The target is HRJ53_23545, a bacterial protein of the UPF0235 family, and the sequence used here may be just one domain of it. The site combines a patch of beta strands with the neighbouring loops, one of them rich in arginine and serine.

Target sequence: MLEIQERNGAVLFPVRVQPRASKDEVAGEMGGALKVRLQAPALEGRANEALIEFLAQLLKTPKSAVRILSGDRSRTKRIEIRGVTGQQIRALLAVEA

The starting design was a 63-residue minibinder: PSLAAADRANARYDYLYKRLKNGGFAPSSPEAKELVRQLRAIAAEFPEEYGASSPLLLYFENN

The predicted pose of the binder on its target:
Amino acid sequence: MLEIQERNGAVLFPVRVQPRASKDEVAGEMGGALKVRLQAPALEGRANEALIEFLAQLLKTPKSAVRILSGDRSRTKRIEIRGVTGQQIRALLAVEA
Amino acid sequence: PSLAAADRANARYDYLYKRLKNGGFAPSSPEAKELVRQLRAIAAEFPEEYGASSPLLLYFENN
Repeated sequence: MLEIQERNGAVLFPVRVQPRASKDEVAGEMGGALKVRLQAPALEGRANEALIEFLAQLLKTPKSAVRILSGDRSRTKRIEIRGVTGQQIRALLAVEA
Repeated sequence: PSLAAADRANARYDYLYKRLKNGGFAPSSPEAKELVRQLRAIAAEFPEEYGASSPLLLYFENN
């Protein structure tokens, strides 16, 4: 089950990143985290930039609303997105199916 | 690892990495090399979470 917290007009949730994928896509849920495949290489900051852009595009938010709270150098990251709801995040899993 | 284990590792890794990146260390600094050692130890404990290649860590290891 995807672990989502809502606070102060933002949604917080874990993401598990798989870089060097064939396309950017949501790939389901893994251990409570939203699994995201990214075409970006595994170079430090590049995957983070790609993740922010991908999530902002999916949720139709400005990139500035998307922040990585922890795990800058890890495949498992905590993400905060302002101006979206937990239900909007859960809905990303339904599209993947 | 579990999300809780990943969170604990990330908190420690992020802290040490920021100290290394922002510390203004000389290339051969023993303090920077100790930070790299600690970062490598975390990565070895959680190999699925952290990549083996890191330009910042390699920079200090190779000086």

Its first helix lay along the site, reaching the target's Gly71 to Thr76 stretch, while a binder loop met the same stretch and target Arg16. All the structures and outcomes described here were predicted by computer, and none was measured in an experiment. Each candidate made one or more swaps in the parent sequence, meaning the best binder design up to that point.

## Candidate 1: Asp14Val

Asp14, in the binder's first helix, hydrogen-bonded to the backbone of target Gly71. For Asp14Val, predicted binding was far lower, and the parent sequence stayed. The variant could not be placed reliably on the target. Valine's side chain cannot form hydrogen bonds, so the swap may have removed an anchor.

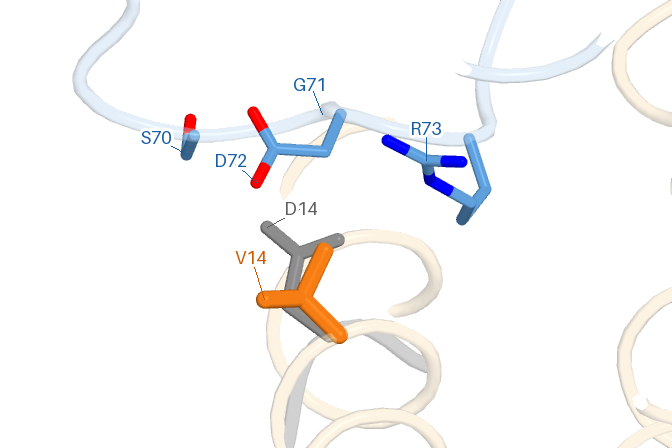
Asp14Val laid onto the parent's pose, with the old side chain in gray, the new one in orange and target Ser70 to Arg73 in blue. These views use one predicted model apiece and draw its polar contacts as dashes; the text follows the consensus of the predictions, so the two can differ.

## Candidate 2: Gly51Glu

Gly51, in the binder's loop, had no lasting contact with the target. Gly51Glu left the design a much stronger predicted binder, and it became the parent sequence. The glutamate rested against target Leu43. A side chain here probably reached surface that glycine could not, and its negative charge may have suited the arginine-rich site.

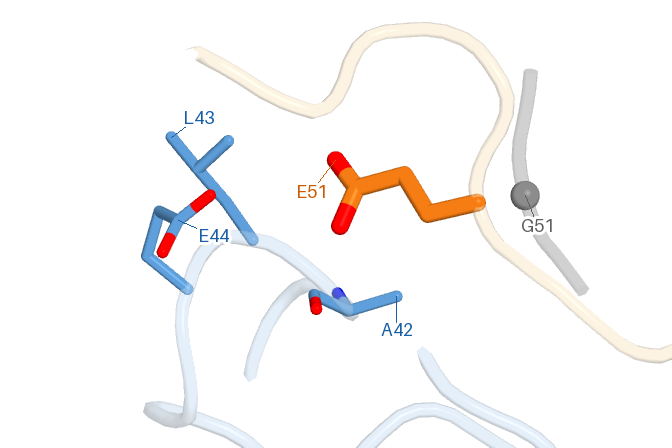
Gly51Glu beside target Ala42, Leu43 and Glu44.

## Candidate 3: Ser54Asp

Binder loop residue Ser54 only grazed target Glu44. Judged against the parent sequence, the Ser54Asp variant's modelled hold was neither firmer nor looser, and the swap was set aside. Asp54 brushed target Leu43 and Arg73, and binder Glu51 gained a salt bridge to target Arg75, with no evident net benefit.

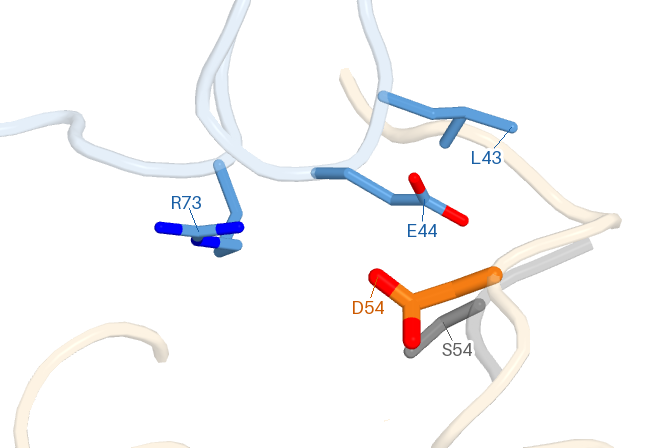
Ser54Asp with target Leu43, Glu44 and Arg73.

## Candidate 4: Asp14Glu + Tyr17Lys

In the binder's first helix, Asp14 hydrogen-bonded to the backbone of target Gly71 and Asp72, and Tyr17 lay against target Arg73. For Asp14Glu + Tyr17Lys, computed binding was far lower, and both swaps were dropped. No trustworthy bound arrangement emerged. Glutamate may be too long for those backbone bonds, and lysine may be repelled by Arg73, but the two effects could not be separated.

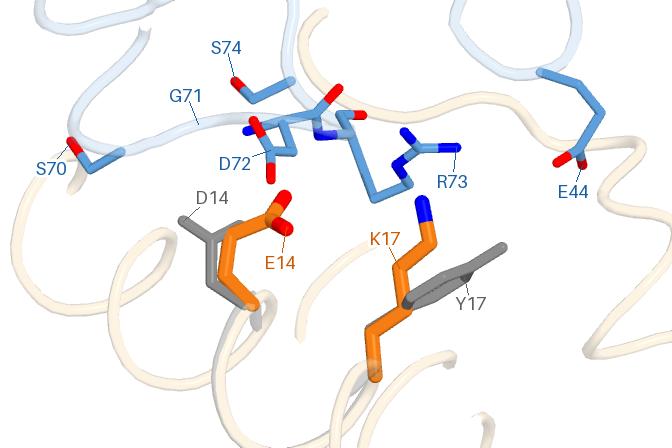
Asp14Glu + Tyr17Lys laid onto the parent's pose, near target Glu44 and Ser70 to Ser74.

## Candidate 5: Glu49Lys + Tyr50His

In the binder's loop, Glu49 formed a salt bridge with target Arg16, hydrogen-bonded to Ser74 and Thr76, and paired backbone to backbone with Arg75. Its neighbour Tyr50 leaned on target Arg73 and Ser74. Glu49Lys + Tyr50His left the design a much weaker predicted binder and was discarded. Its position on the target was uncertain. A positive charge facing Arg16 is a plausible cause, though the smaller ring at position 50 may have contributed.

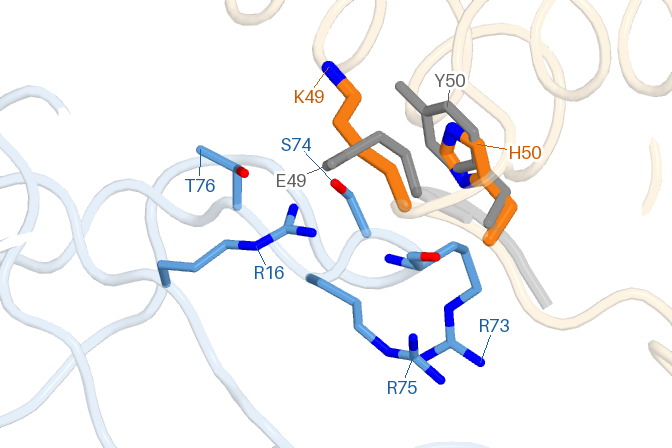
Glu49Lys + Tyr50His laid onto the parent's pose, near target Arg16 and Arg73 to Thr76.

## Candidate 6: Ala6Ile

Ala6, in the binder's first helix, sat against target Thr76. Compared with the parent sequence, the Ala6Ile variant's predicted hold was firmer, and the swap was carried forward. Isoleucine touched the same threonine, probably covering it more fully with its larger nonpolar side chain. Binder Glu51 also gained a salt bridge to target Arg75.

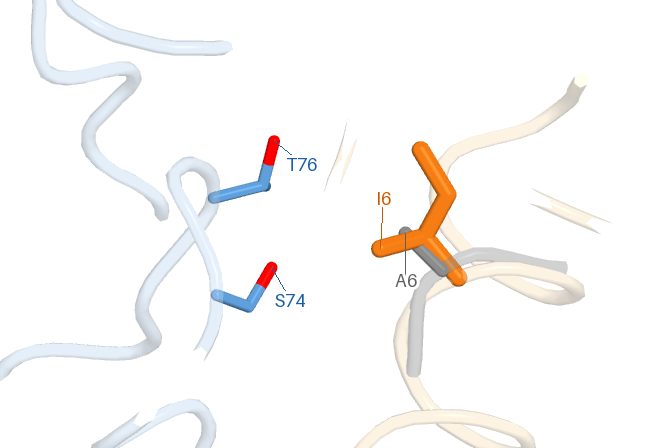
Ala6Ile next to target Ser74 and Thr76.

## Candidate 7: Glu49Asp

Binder Glu49 tied its loop to target Arg16, Ser74, Arg75 and Thr76. For Glu49Asp, modelled binding was lower, so glutamate stayed. Aspartate kept the salt bridge and some hydrogen bonds, but lost those to Ser74 and the backbone of Thr76. With the charge unchanged, shorter reach was the likely problem.

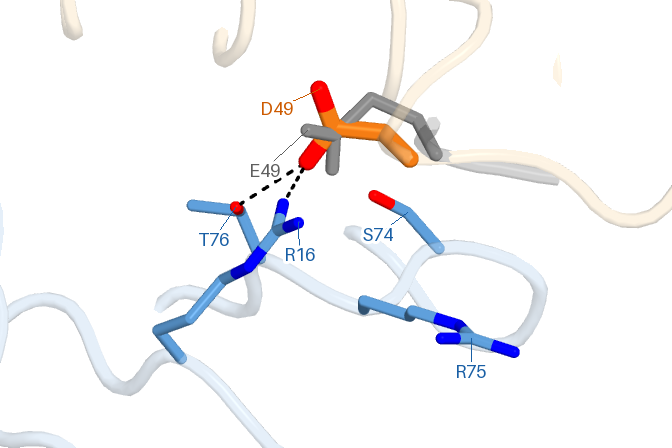
Glu49Asp among target Arg16, Ser74, Arg75 and Thr76.

## Candidate 8: Asp14Phe + Glu51Asp

Binder Asp14 bonded to the backbone of target Gly71 and Asp72, close to the latter's negative charge. Binder Glu51 touched target Ala42 and formed a salt bridge with Arg75. Asp14Phe + Glu51Asp left the design a weaker binder in the prediction, and neither swap was kept.

Phe14 only skimmed Asp72, while Asp51 lay against target Leu43 without the salt bridge. Binder Glu48 gained a salt bridge to target Arg16. Lost polar contacts at either swapped position could explain the decline.

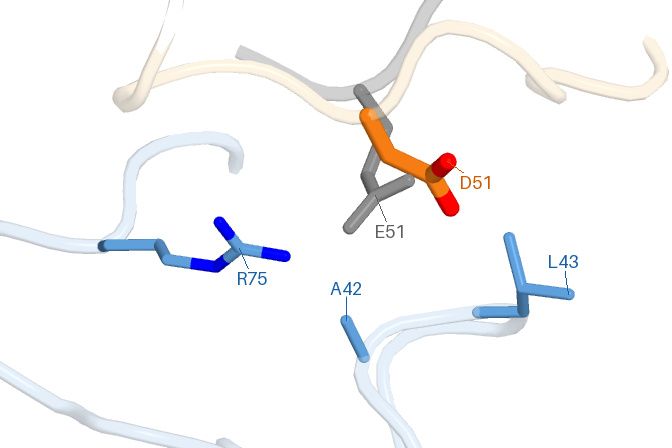
The Glu51Asp swap of this pair, with target Ala42, Leu43 and Arg75.

## Candidate 9: Ser54Asp

In the parent sequence, which now carried Ile6, binder Ser54 hydrogen-bonded to target Glu44. Against this parent, the Ser54Asp variant's computed hold was firmer, and it became the new parent sequence. Asp54 lightly touched target Leu43 and Arg73, and binder Glu51 settled against Leu43. These contacts do not clearly explain why a previously neutral swap helped, and its value may depend on the surrounding sequence.

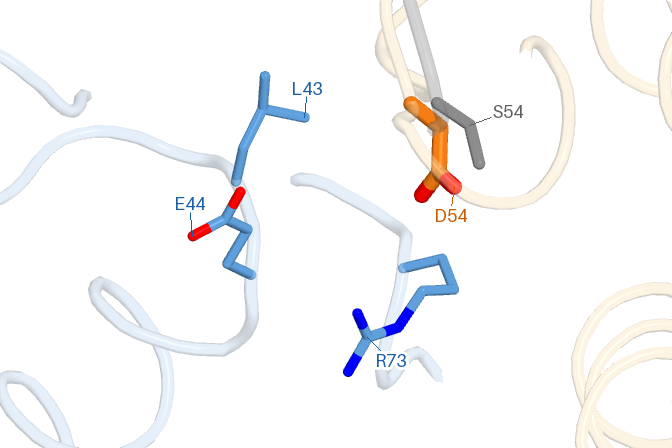
Ser54Asp near target Leu43, Glu44 and Arg73.

## Candidate 10: Ser53Tyr

Binder loop residue Ser53 made only glancing contact with target Leu43. For Ser53Tyr, predicted binding was steady, and serine was retained. The tyrosine rested on Leu43 while binder Glu51 lost its contact there, so one contact may simply have replaced another.

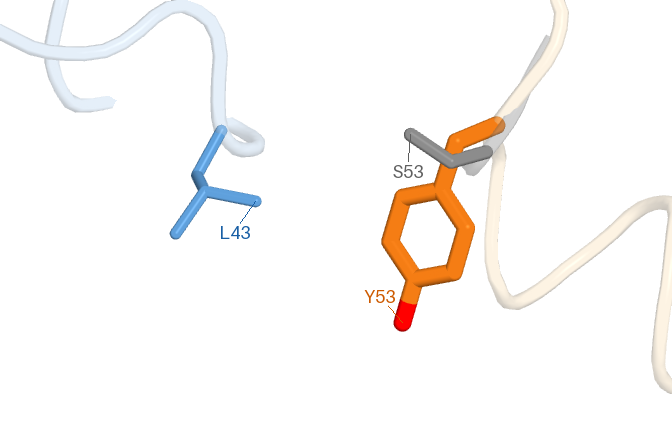
Ser53Tyr beside target Leu43.

## Candidate 11: Glu49Ala

Binder Glu49 still had its salt bridge to target Arg16 and its hydrogen bonds along Ser74 to Thr76. Glu49Ala left the design a far weaker modelled binder and was rejected. At this position only the backbone bond to target Arg75 survived. Binder Glu48 gained a backbone hydrogen bond to Arg75, apparently a poor substitute for the missing carboxylate.

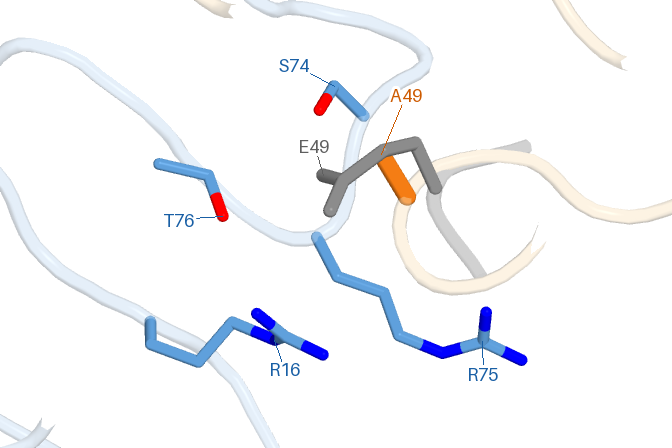
Glu49Ala with target Arg16 and Ser74 to Thr76.

## Candidate 12: Ala11Ile + Ala44Lys

Neither Ala11, in the binder's first helix, nor Ala44, in its second, touched the target consistently. Relative to the parent sequence, the Ala11Ile + Ala44Lys variant's predicted hold was firmer, and both swaps were kept. Ile11 grazed target Ser70, Lys44 made no lasting contact, and binder Asp7 gained a hydrogen bond to Ser70. The first helix may have seated better, but neither swap can be credited alone.

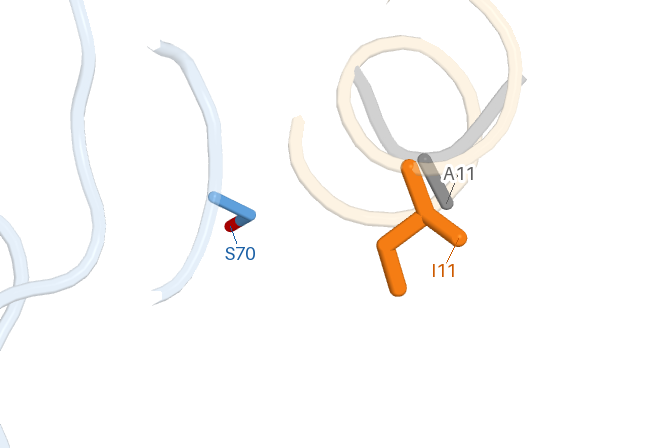
The Ala11Ile swap of this pair, with target Ser70.

## Candidate 13: Asp14Leu

Binder Asp14 lay against target Asp72, despite their like charges, and bonded to the backbone there and at Gly71. For Asp14Leu, computed binding was far lower, and aspartate stayed. Leucine merely brushed target Arg73, and binder Asp7 lost its bond to target Ser70. New links from binder Tyr17 to target Arg73 and binder Glu48 to target Arg16 did not compensate. The missing backbone hydrogen bonds were again the likely cost.

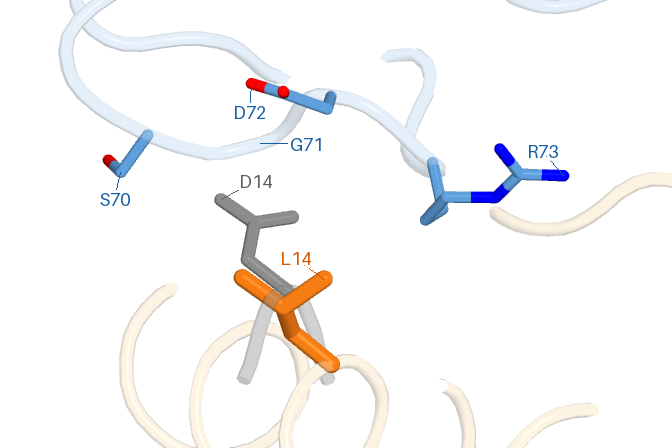
Asp14Leu alongside target Ser70 to Arg73.

## Candidate 14: Tyr13Leu

Tyr13, in the binder's first helix, rested against target Arg73. Tyr13Leu left the design a weaker predicted binder and was not adopted. Leucine still touched Arg73, which suggests that the kind of contact mattered. A flat aromatic ring can attract arginine's positive charge in a way that leucine cannot.

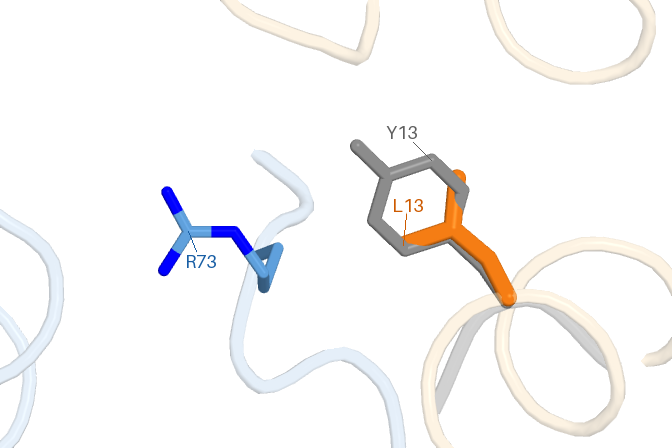
Tyr13Leu next to target Arg73.

## Candidate 15: Glu49Lys

Binder Glu49, the partner of target Arg16 and Ser74 to Thr76, was now changed to lysine on its own. Judged against the parent sequence, the Glu49Lys variant's modelled hold was far looser, and the swap was dropped. Lys49 made only backbone hydrogen bonds, to target Ser74 and Arg75, and put its positive charge near Arg16. Repulsion had probably replaced attraction, on top of the lost side-chain hydrogen bonds.

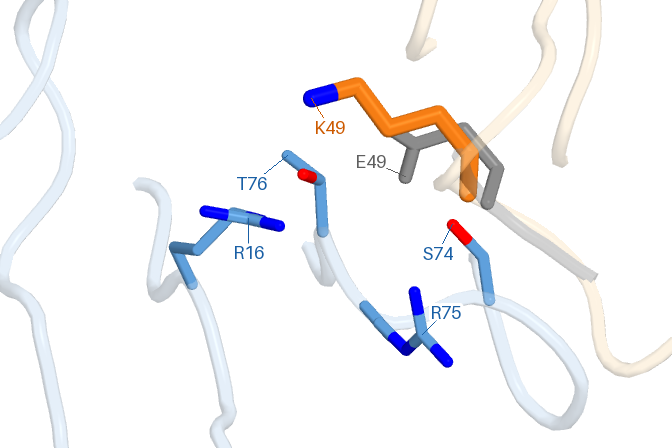
Glu49Lys among target Arg16, Ser74, Arg75 and Thr76.

## Candidate 16: Glu51Asp

Binder Glu51 lay against target Ala42. For Glu51Asp, predicted binding was about the same, and the parent sequence stood. Asp51 had no persistent target contact, so touching Ala42 seemed dispensable. The earlier gain over glycine may have owed more to negative charge or a less flexible loop. The result also points toward Asp14Phe as the liability in candidate 8, although that parent differed.

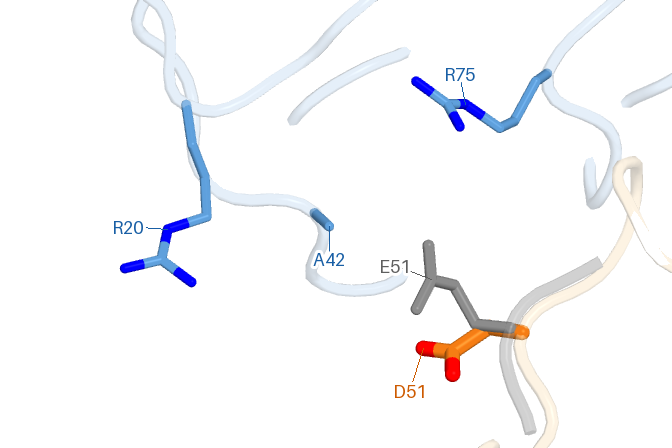
Glu51Asp with target Arg20, Ala42 and Arg75.

## What this target wants

The best design overall was candidate 12, carrying Ala6Ile + Ala11Ile + Ala44Lys + Gly51Glu + Ser54Asp. It was predicted to bind far better than the start, with a confidently modelled interface.

Final sequence: PSLAAIDRANIRYDYLYKRLKNGGFAPSSPEAKELVRQLRAIAKEFPEEYEASDPLLLYFENN

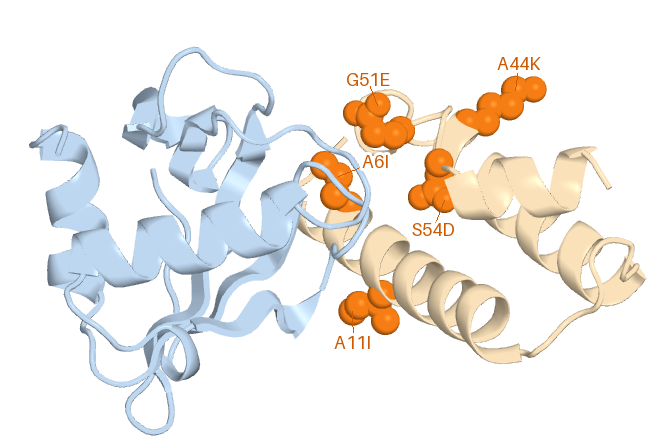
The final complex, with the target in pale blue, the binder in pale orange and the side chains that differ from the start as orange spheres.

The predictions favor two acidic anchors on the binder: aspartate at position 14, bonding to the backbone of target Gly71 and Asp72, and glutamate at 49, long enough to join target Arg16, Ser74 and Thr76. They also favor an aromatic ring at binder position 13 against target Arg73. Binder Tyr17 and Tyr50 met that arginine too, but were never changed alone. Binder Leu3, Asp7 and Asn10 added contacts along the first helix and went untested.

Around this core, the predictions favor a larger nonpolar side chain at binder position 6 and either acidic residue over glycine at 51. Asp54 helped in only one of two backgrounds, and Ile11 and Lys44 were assessed only together. The predictions argue against hydrophobic residues at 14, against shortening, neutralizing or reversing the charge of the side chain at 49, and against trading the ring at 13 for leucine.